Designing a minibinder against SulA

The target is SulA, a bacterial inhibitor of cell division. Its binding site combines a stretch of helix with neighbouring strands and loops, and offers both nonpolar surface and polar or charged side chains.

Target sequence: MLIEHSSSQLMAINFESPFQQVLQQQRLLLKSLNKAKKWQLWLSDRPMLKRSWVNIAGLDKQKVVHLSNLKNENLISTIEKALKSKTCSYIVACINDLNEQDKLRIEQAVSISDTCLLLVHDEPTQQTVQYH

Starting minibinder, 93 residues: MTKEELKALFDDDGLAFADAVFAMPAFVEEVIDSGKLDEPQTGEYEFEIAGQTVTVYIDVELVEEDGEEYIKAWFRADDNPPGEYEEYEIVVQ

The predicted pose of the binder on its target:
């Protein structure tokens, strides 16, 4: 199952990162997906997950893996591997600027997997507004 | 092998990169089960990356940040100290 989540509207007001927003807004879903002996996998290109947020959301932090520093090509390949491996309760991935080939790769991997992927779209902070 | 050379090999072979990434949680579980997490641990692994057999080292240590303990793991291309390549955070309890 693929679930898409946009975080840009609330981030400036309430949250330090899109992952904090997901933990607060999707916690019941994530609790329902959580399985004993399987990992909660959080994927991003920078540090975006604090352990205290997992606790506050009421999700057990046992078996939580946060992989940061994943660039586009490595991030997509890691998503594909995780979906096929059946080792994860769910995957939460923060992705910006997917090209059409990468979108098709993700959709194909999701279509053959029972693992839920929550795809978080973080708005770029650098439209032309970087001049401000 | 240098950090830049290992990164270039993984950029050419994203599936091999994913395999190395998933070896980190597996090694963390081994270290926890062995009871040796009270000191930094290093494992040595061979991967096929871009058609080449490469030795990759995986480091694991317990760290404390903001009053919380967590397990940090990363991989590197040689036995030089940590800080030579990408760092990944694993939270295990």
């Amino acid at each position: 199952m693929l679930i898409e989540h946009s975080s840009s509207q609330l981030m400036a007001i309430n949250f330090e990162s899109p992952f904090q927003q997901v933990l607060q807004q999707q916690r019941l879903l994530l609790k329902s997906l959580n399985k004993a002996k399987k990992w909660q996998l959080w994927l991003s290109d920078r540090p975006m997950l604090k352990r205290s947020w997992v606790n506050i959301a009421g999700l057990d932090k046992q078996k939580v893996v946060h992989l940061s520093n994943l660039k586009n090509e490595n991030l997509i390949s890691t998503i594909e591997k995780a979906l096929k491996s059946k080792t994860c309760s769910y995957i939460v991935a923060c992705i910006n600027d997917l090209n059409e080939q990468d979108k098709l790769r993700i959709e194909q991997a999701v279509s053959i997997s029972d693992t839920c992927l929550l795809l978080v779209h973080d708005e770029p902070t650098q439209q032309t507004v970087q001049y401000h | 092998m240098t950090k830049e050379e290992l990164k270039a090999l993984f950029d050419d072979d994203g599936l091999a990169f994913a395999d190395a990434v998933f070896a980190m949680p597996a090694f963390v579980e081994e270290v926890i089960d062995s009871g040796k997490l009270d000191e930094p641990q290093t494992g040595e692994y061979e991967f096929e990356i871009a058609g080449q057999t490469v030795t990759v080292y995986i480091d694991v240590e317990l760290v404390e940040e903001d009053g919380e303990e967590y397990i940090k793991a990363w991989f590197r291309a040689d036995d030089n100290p940590p800080g030579e390549y990408e760092e990944y955070e694993i939270v295990v309890q």

All structures and binding outcomes here are computer predictions, and none is a laboratory measurement.

In the starting model, the binder's second helix lies across target Asn74, Ser77 and Lys81 and extends to target Trp39. The binder's fourth strand runs past target Val65 and Leu67, while several binder glutamates pair with target Arg51. Each step mutates the running best, initially the starting design, and is compared with it.

1. What happens when F22E, in the binder's second helix, is combined with E68Q, in its third strand? The modelled interface deteriorates sharply. Binder Phe22 originally rests against target Leu41, Lys81 and Ala82, while binder Glu68 forms a salt bridge with target Arg51 and a hydrogen bond to the backbone of target Ser52. The variant cannot be placed reliably, so its contacts are unknown. Putting a charge where an aromatic ring was packed is probably costly, but neutralizing position 68 may also contribute. Neither mutation is kept.

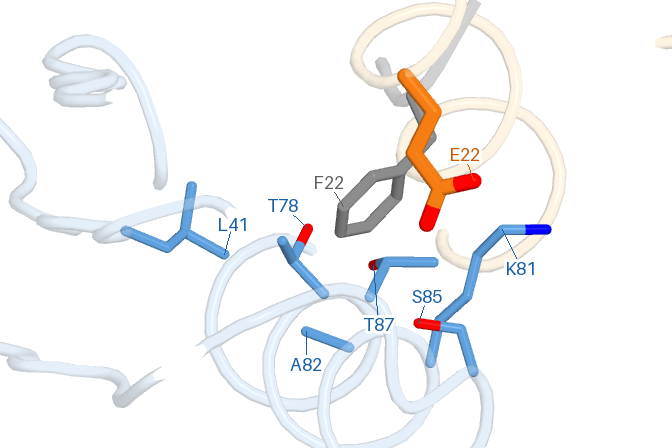
F22E near target Leu41, Lys81 and Ala82, with the old side chain in gray, the new one in orange and the target's residues in blue. Each close-up shows one of several predicted models, with close polar atoms joined by dashes; some don't hold up in repeat predictions, and the text doesn't count them.

2. How does the design fare with F10T, in the first helix? It is a much poorer predicted binder, and the starting design stays. Binder Phe10 only grazes target Asn74, yet with threonine there is no dependable bound arrangement. So slight a contact does not explain the loss. One possibility is that the large ring supports the binder's own fold, which a small, beta-branched residue would do less well.

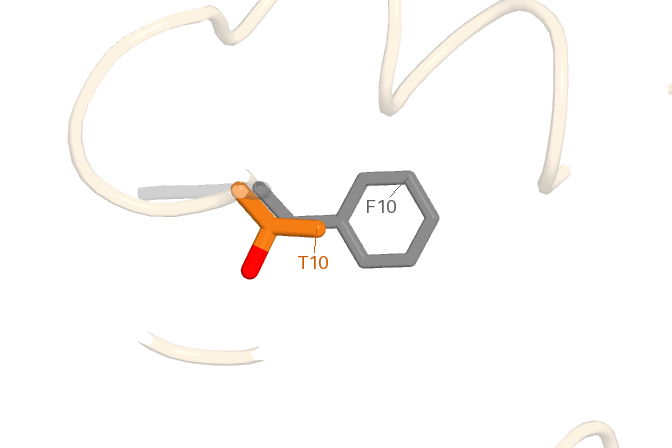
F10T, with the variant laid onto the earlier design's pose and no target residue near enough to draw.

3. What do D11K, in the first helix, and A18V, in the second, do together? Predicted binding is reduced, and both are dropped. Beforehand, binder Asp11 lightly brushes target Asn74, and binder Ala18 sits against target Ser77 and Lys81. Afterwards, the binder's position is uncertain. Valine may be too bulky where the helices meet, or the charge reversal may be unfavorable, and this step cannot separate the two.

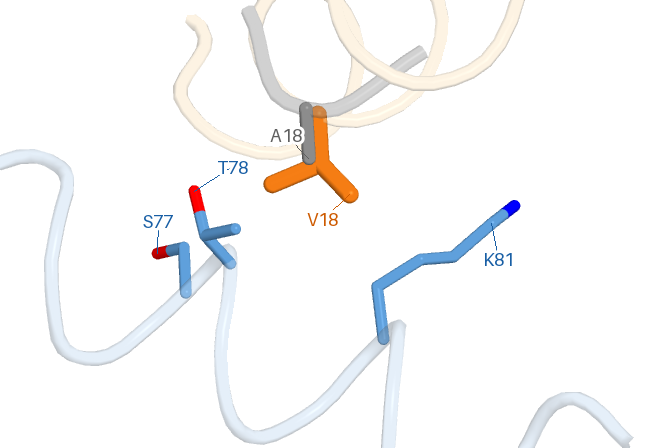
A18V beside target Ser77, Thr78 and Lys81.

4. What is the effect of D19Y, in the second helix? It is predicted to destabilize the complex severely and is not retained. Binder Asp19 makes a salt bridge with target Lys81, whereas the tyrosine variant has no trustworthy placement. A neutral aromatic side chain cannot supply the same charge pairing, which suggests that an acid is valuable beside this lysine.

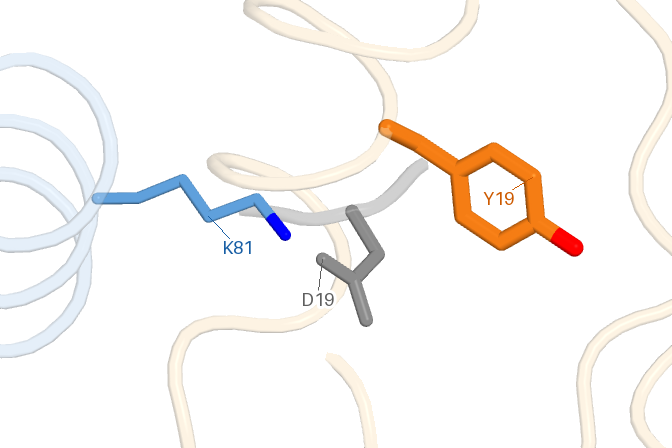
D19Y and target Lys81, with the variant superimposed on the earlier design's pose.

5. How does F17I, also in the second helix, compare with the running best? Predicted affinity decreases steeply, so phenylalanine stays. Binder Phe17 lies against target Leu70 and Asn74, and with isoleucine the model no longer settles on a clear complex. Both side chains are hydrophobic, so the reach and flat shape of the ring probably matter as well.

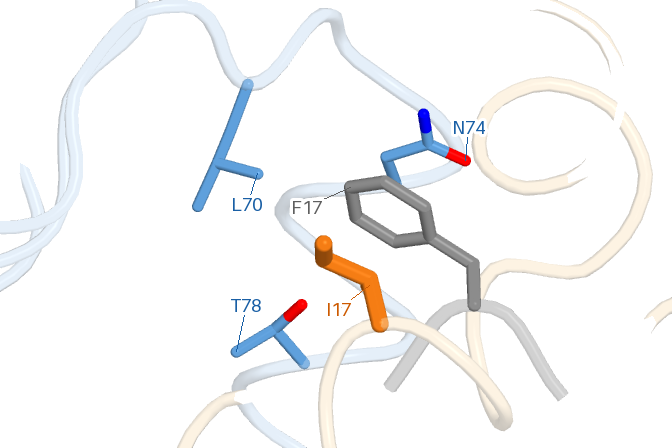
F17I with target Leu70, Asn74 and Thr78.

6. What follows from T42G, in the first strand, together with Y88F, in the fourth? The modelled interface deteriorates greatly, and the pair is discarded. Binder Thr42 has no lasting contact with the target, while binder Tyr88 leans on target Leu67. The variant's placement is too uncertain to reveal new contacts. Glycine could loosen the binder's sheet, or the tyrosine hydroxyl could matter, but neither mutation is tested alone.

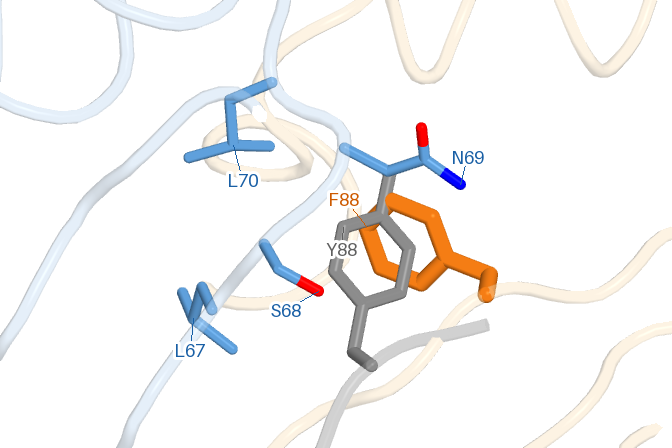
Y88F overlaid on the earlier design's pose, near target Leu67, Ser68, Asn69 and Leu70.

7. What does I90T do in the fourth strand? Predicted binding is essentially unchanged, and the starting design remains the running best. Binder Ile90 packs against target Val65, whereas the smaller, more polar threonine only skims target Val65 and His66. Elsewhere, binder Phe22 gains contact with target Trp39. That gain may offset the looser packing, or position 90 may simply be tolerant.

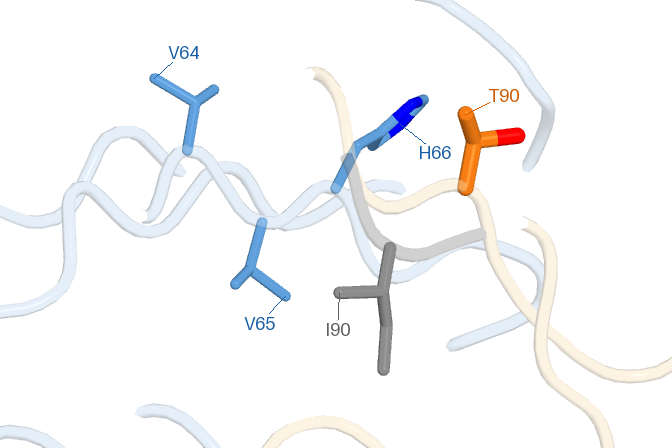
I90T alongside target Val64, Val65 and His66.

8. How do D11N, in the first helix, and Y88W, in the fourth strand, affect the design? Predicted affinity stays about level, so neither is carried forward. Binder Asn11 forms a hydrogen bond with target Asn74, which the aspartate hardly reached. Binder Trp88 preserves the tyrosine's contact with target Leu67, and also packs against target Ser68 and hydrogen-bonds to its backbone. The added contacts bring no clear benefit, perhaps because polar groups must give up water to make them.

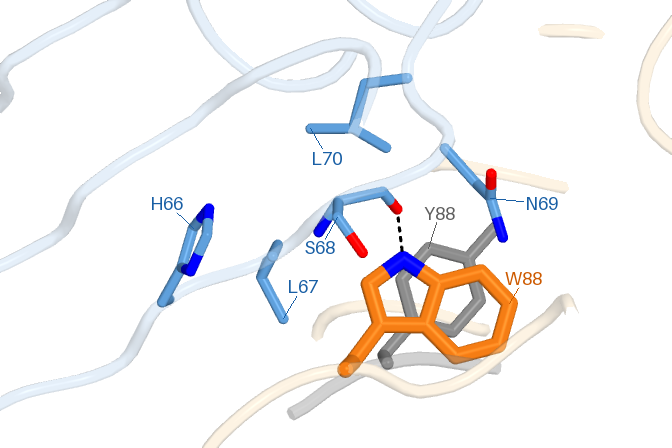
Y88W beside the target segment from His66 to Leu70.

9. What results from pairing F10H, in the first helix, with F22D, in the second? The variant is a far poorer predicted binder and is set aside. Binder Phe10 had only a glancing contact with target Asn74, while binder Phe22 was nestled against target Leu41, Lys81 and Ala82. No reliable complex emerges after the change. The result agrees with steps 1 and 2 in suggesting that polar replacements suit these positions badly, although each mutation's share is unknown.

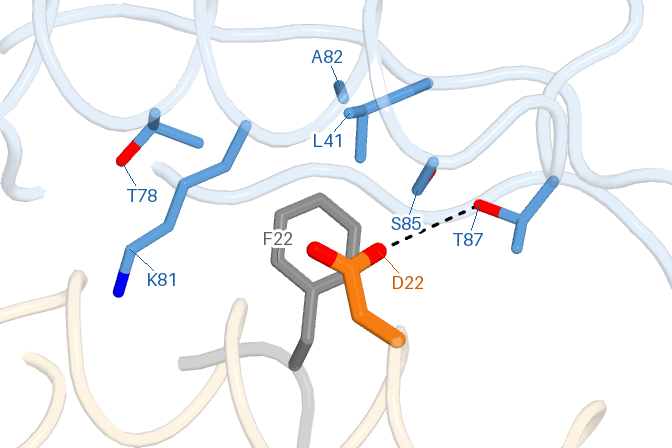
F22D with nearby target residues, including Leu41, Lys81 and Ala82.

10. What happens with G14S, in the second helix? The modelled interface improves, and this variant becomes the running best. Binder Gly14 scarcely meets target Asn74 and Ser77. Serine forms hydrogen bonds with target Glu73 and Ser77 and also packs against that glutamate. Its small hydroxyl-bearing side chain appears well matched to this polar patch of the target helix, and replacing a flexible glycine may also steady the binder's helix.

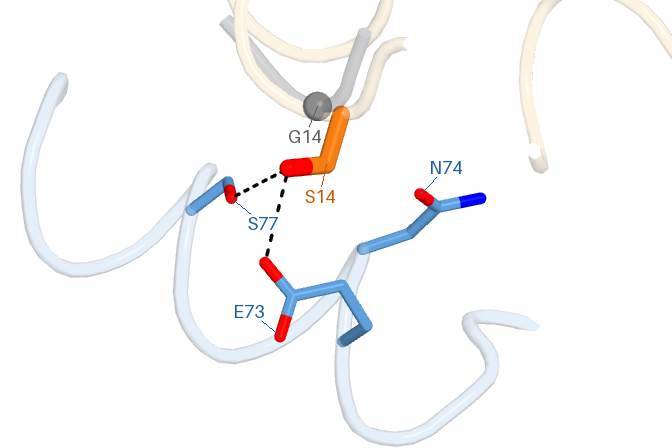
G14S facing target Glu73, Asn74 and Ser77.

11. How does the design respond to P25M, in the second helix, plus V92I, in the fourth strand? Predicted affinity increases greatly, and both join G14S in the running best. Binder Met25 rests on target Trp39, as the proline did. Binder Ile92 packs against target Trp39 and Val65, where valine only brushed target Arg51, Val64 and Val65. Binder Gln93 gains a backbone-to-backbone hydrogen bond with target Val64, and binder Asp11 and Ser14 gain packing against target Lys71 and Asn74, respectively. Contacts are lost between binder Phe22 and target Thr78, and between binder Val91 and target Arg51. The larger side chains may cover the nonpolar patch around the tryptophan more fully, and removing proline may relax the helix, but the credit belongs to the pair.

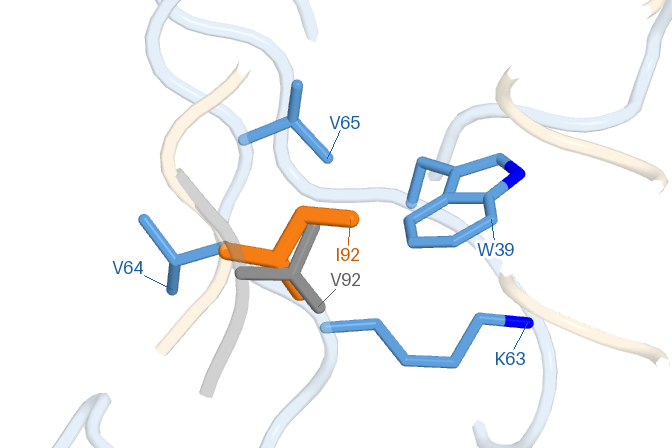
V92I near target Trp39, Lys63, Val64 and Val65.

12. What comes of S14V, in the second helix, combined with I92V, in the fourth strand? Predicted binding is reduced, so serine and isoleucine remain. Binder Val14 touches target Glu73, Asn74 and Ser77 and hydrogen-bonds to Ser77 through its own backbone, but it has no hydroxyl and the bond to Glu73 is gone. Binder Val92 still meets target Trp39 but loses its packing on target Val65, and binder Asp11 no longer packs against target Lys71. Either the lost polar bonding or the thinner strand packing could account for the decline.

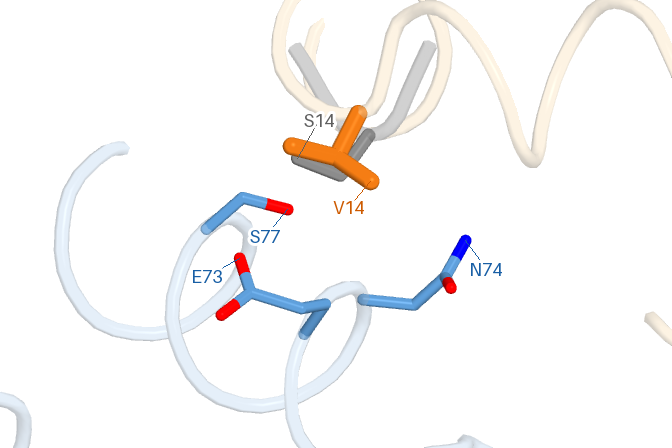
S14V with target Glu73, Asn74 and Ser77.

13. What is the outcome of M25V, in the second helix, with E89H, in the fourth strand? The pair is predicted to destabilize the complex and is not adopted. Binder residue 25 lies against target Trp39 in both versions, and binder residue 89 stays at the fringe of target His66, Leu67 and Ser68. The contacts therefore leave the result unexplained. Valine's shorter reach and weaker preference for helices are plausible causes, as is the loss of charge at position 89.

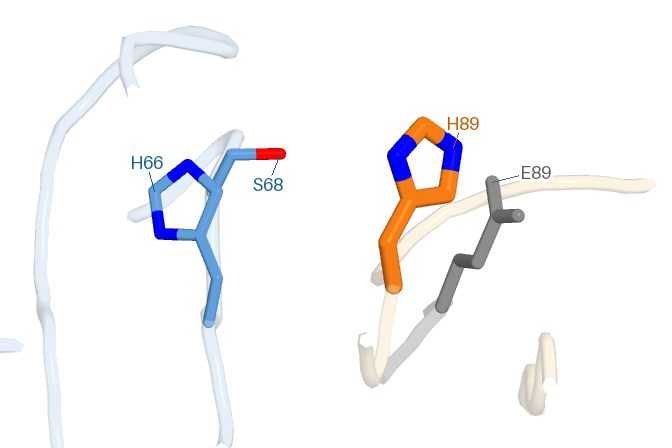
E89H near target His66 and Ser68.

14. How does D19E, in the second helix, turn out? Predicted binding is about the same, and the running best keeps its aspartate. Binder Glu19 forms a salt bridge with target Lys81, just as Asp19 does. Set beside the tyrosine in step 4, this suggests that negative charge matters more here than exact side-chain length.

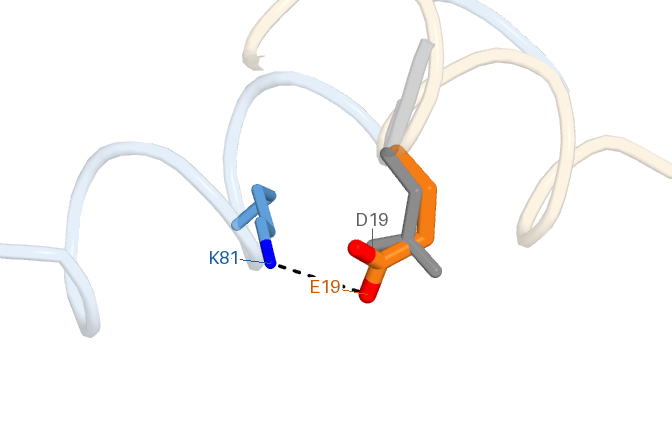
D19E next to target Lys81.

15. What does E69T do in the third strand? The modelled interface is neither clearly better nor worse, and the mutation is not kept. Neither glutamate nor threonine at binder position 69 holds a steady contact with the target, which probably explains the tolerance. Elsewhere, binder Asp11 gains a backbone hydrogen bond to target Lys71, without evident benefit.

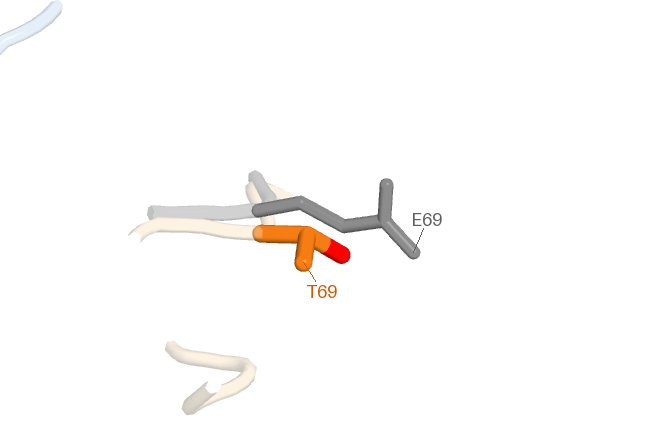
E69T, with no target residue close enough to be shown.

16. What happens when A18V is made alone in the second helix? Predicted affinity decreases sharply, and alanine stays. Binder Ala18 fits against target Ser77 and Lys81, and valine keeps those neighbours while also reaching target Thr78. The extra contact may reflect crowding, with a branched side chain wedged where only a methyl group fits comfortably. This agrees with the direction of step 3, although that smaller loss involves an earlier design and a second mutation.

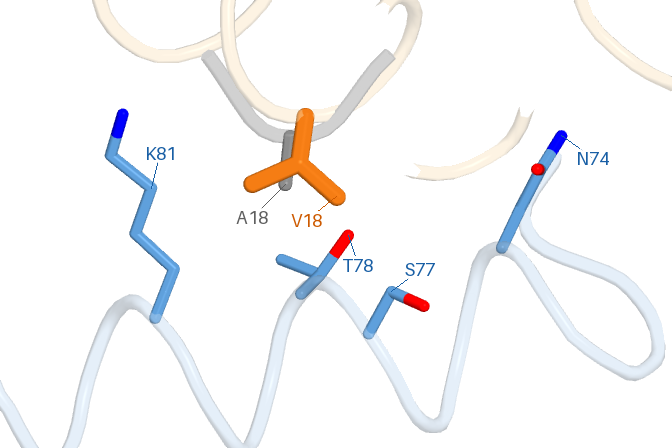
A18V among target Asn74, Ser77, Thr78 and Lys81.

The overall best is the design from step 11. It carries G14S, P25M and V92I and is a far better predicted binder than the start.

Final sequence: MTKEELKALFDDDSLAFADAVFAMMAFVEEVIDSGKLDEPQTGEYEFEIAGQTVTVYIDVELVEEDGEEYIKAWFRADDNPPGEYEEYEIVIQ

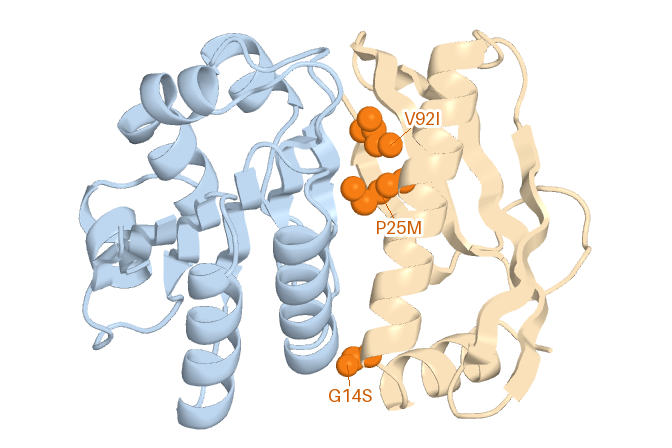
The whole final complex, with the target in pale blue, the binder in pale orange and the side chains changed by G14S, P25M and V92I as orange spheres.

Against SulA, the predictions favor a binder helix closely matched to the target surface from Leu70 to Ala82. Binder position 14 suits a small hydrogen-bonding residue, serine, facing target Glu73 and Ser77. Position 17 suits an aromatic ring against target Leu70 and Asn74, position 18 a compact alanine, and position 19 either acid to pair with target Lys81. Binder Phe22, which in the final model lies against target Lys81, Ala82, Ser85 and Cys88, also appears worth preserving, though it is only ever changed alongside another residue.

Around target Trp39 and Val65, the predictions favor sizeable hydrophobic side chains, with binder Met25 and Ile92 supported as a pair. Next to them, binder Val91 and Gln93 form backbone hydrogen bonds with target His66 and Val64. The final model also has salt bridges from binder Glu29 to target Lys63 and from binder Glu65 and Glu68 to target Arg51, although no step isolates their value.

The predictions argue against valine at binder position 18, a bulky neutral residue at 19, and giving up the phenylalanines at 10, 17 or 22, even though Phe10 hardly reaches the target. They favor side chains whose size and chemistry fit their surroundings, since added contacts alone do not reliably improve the modelled interface.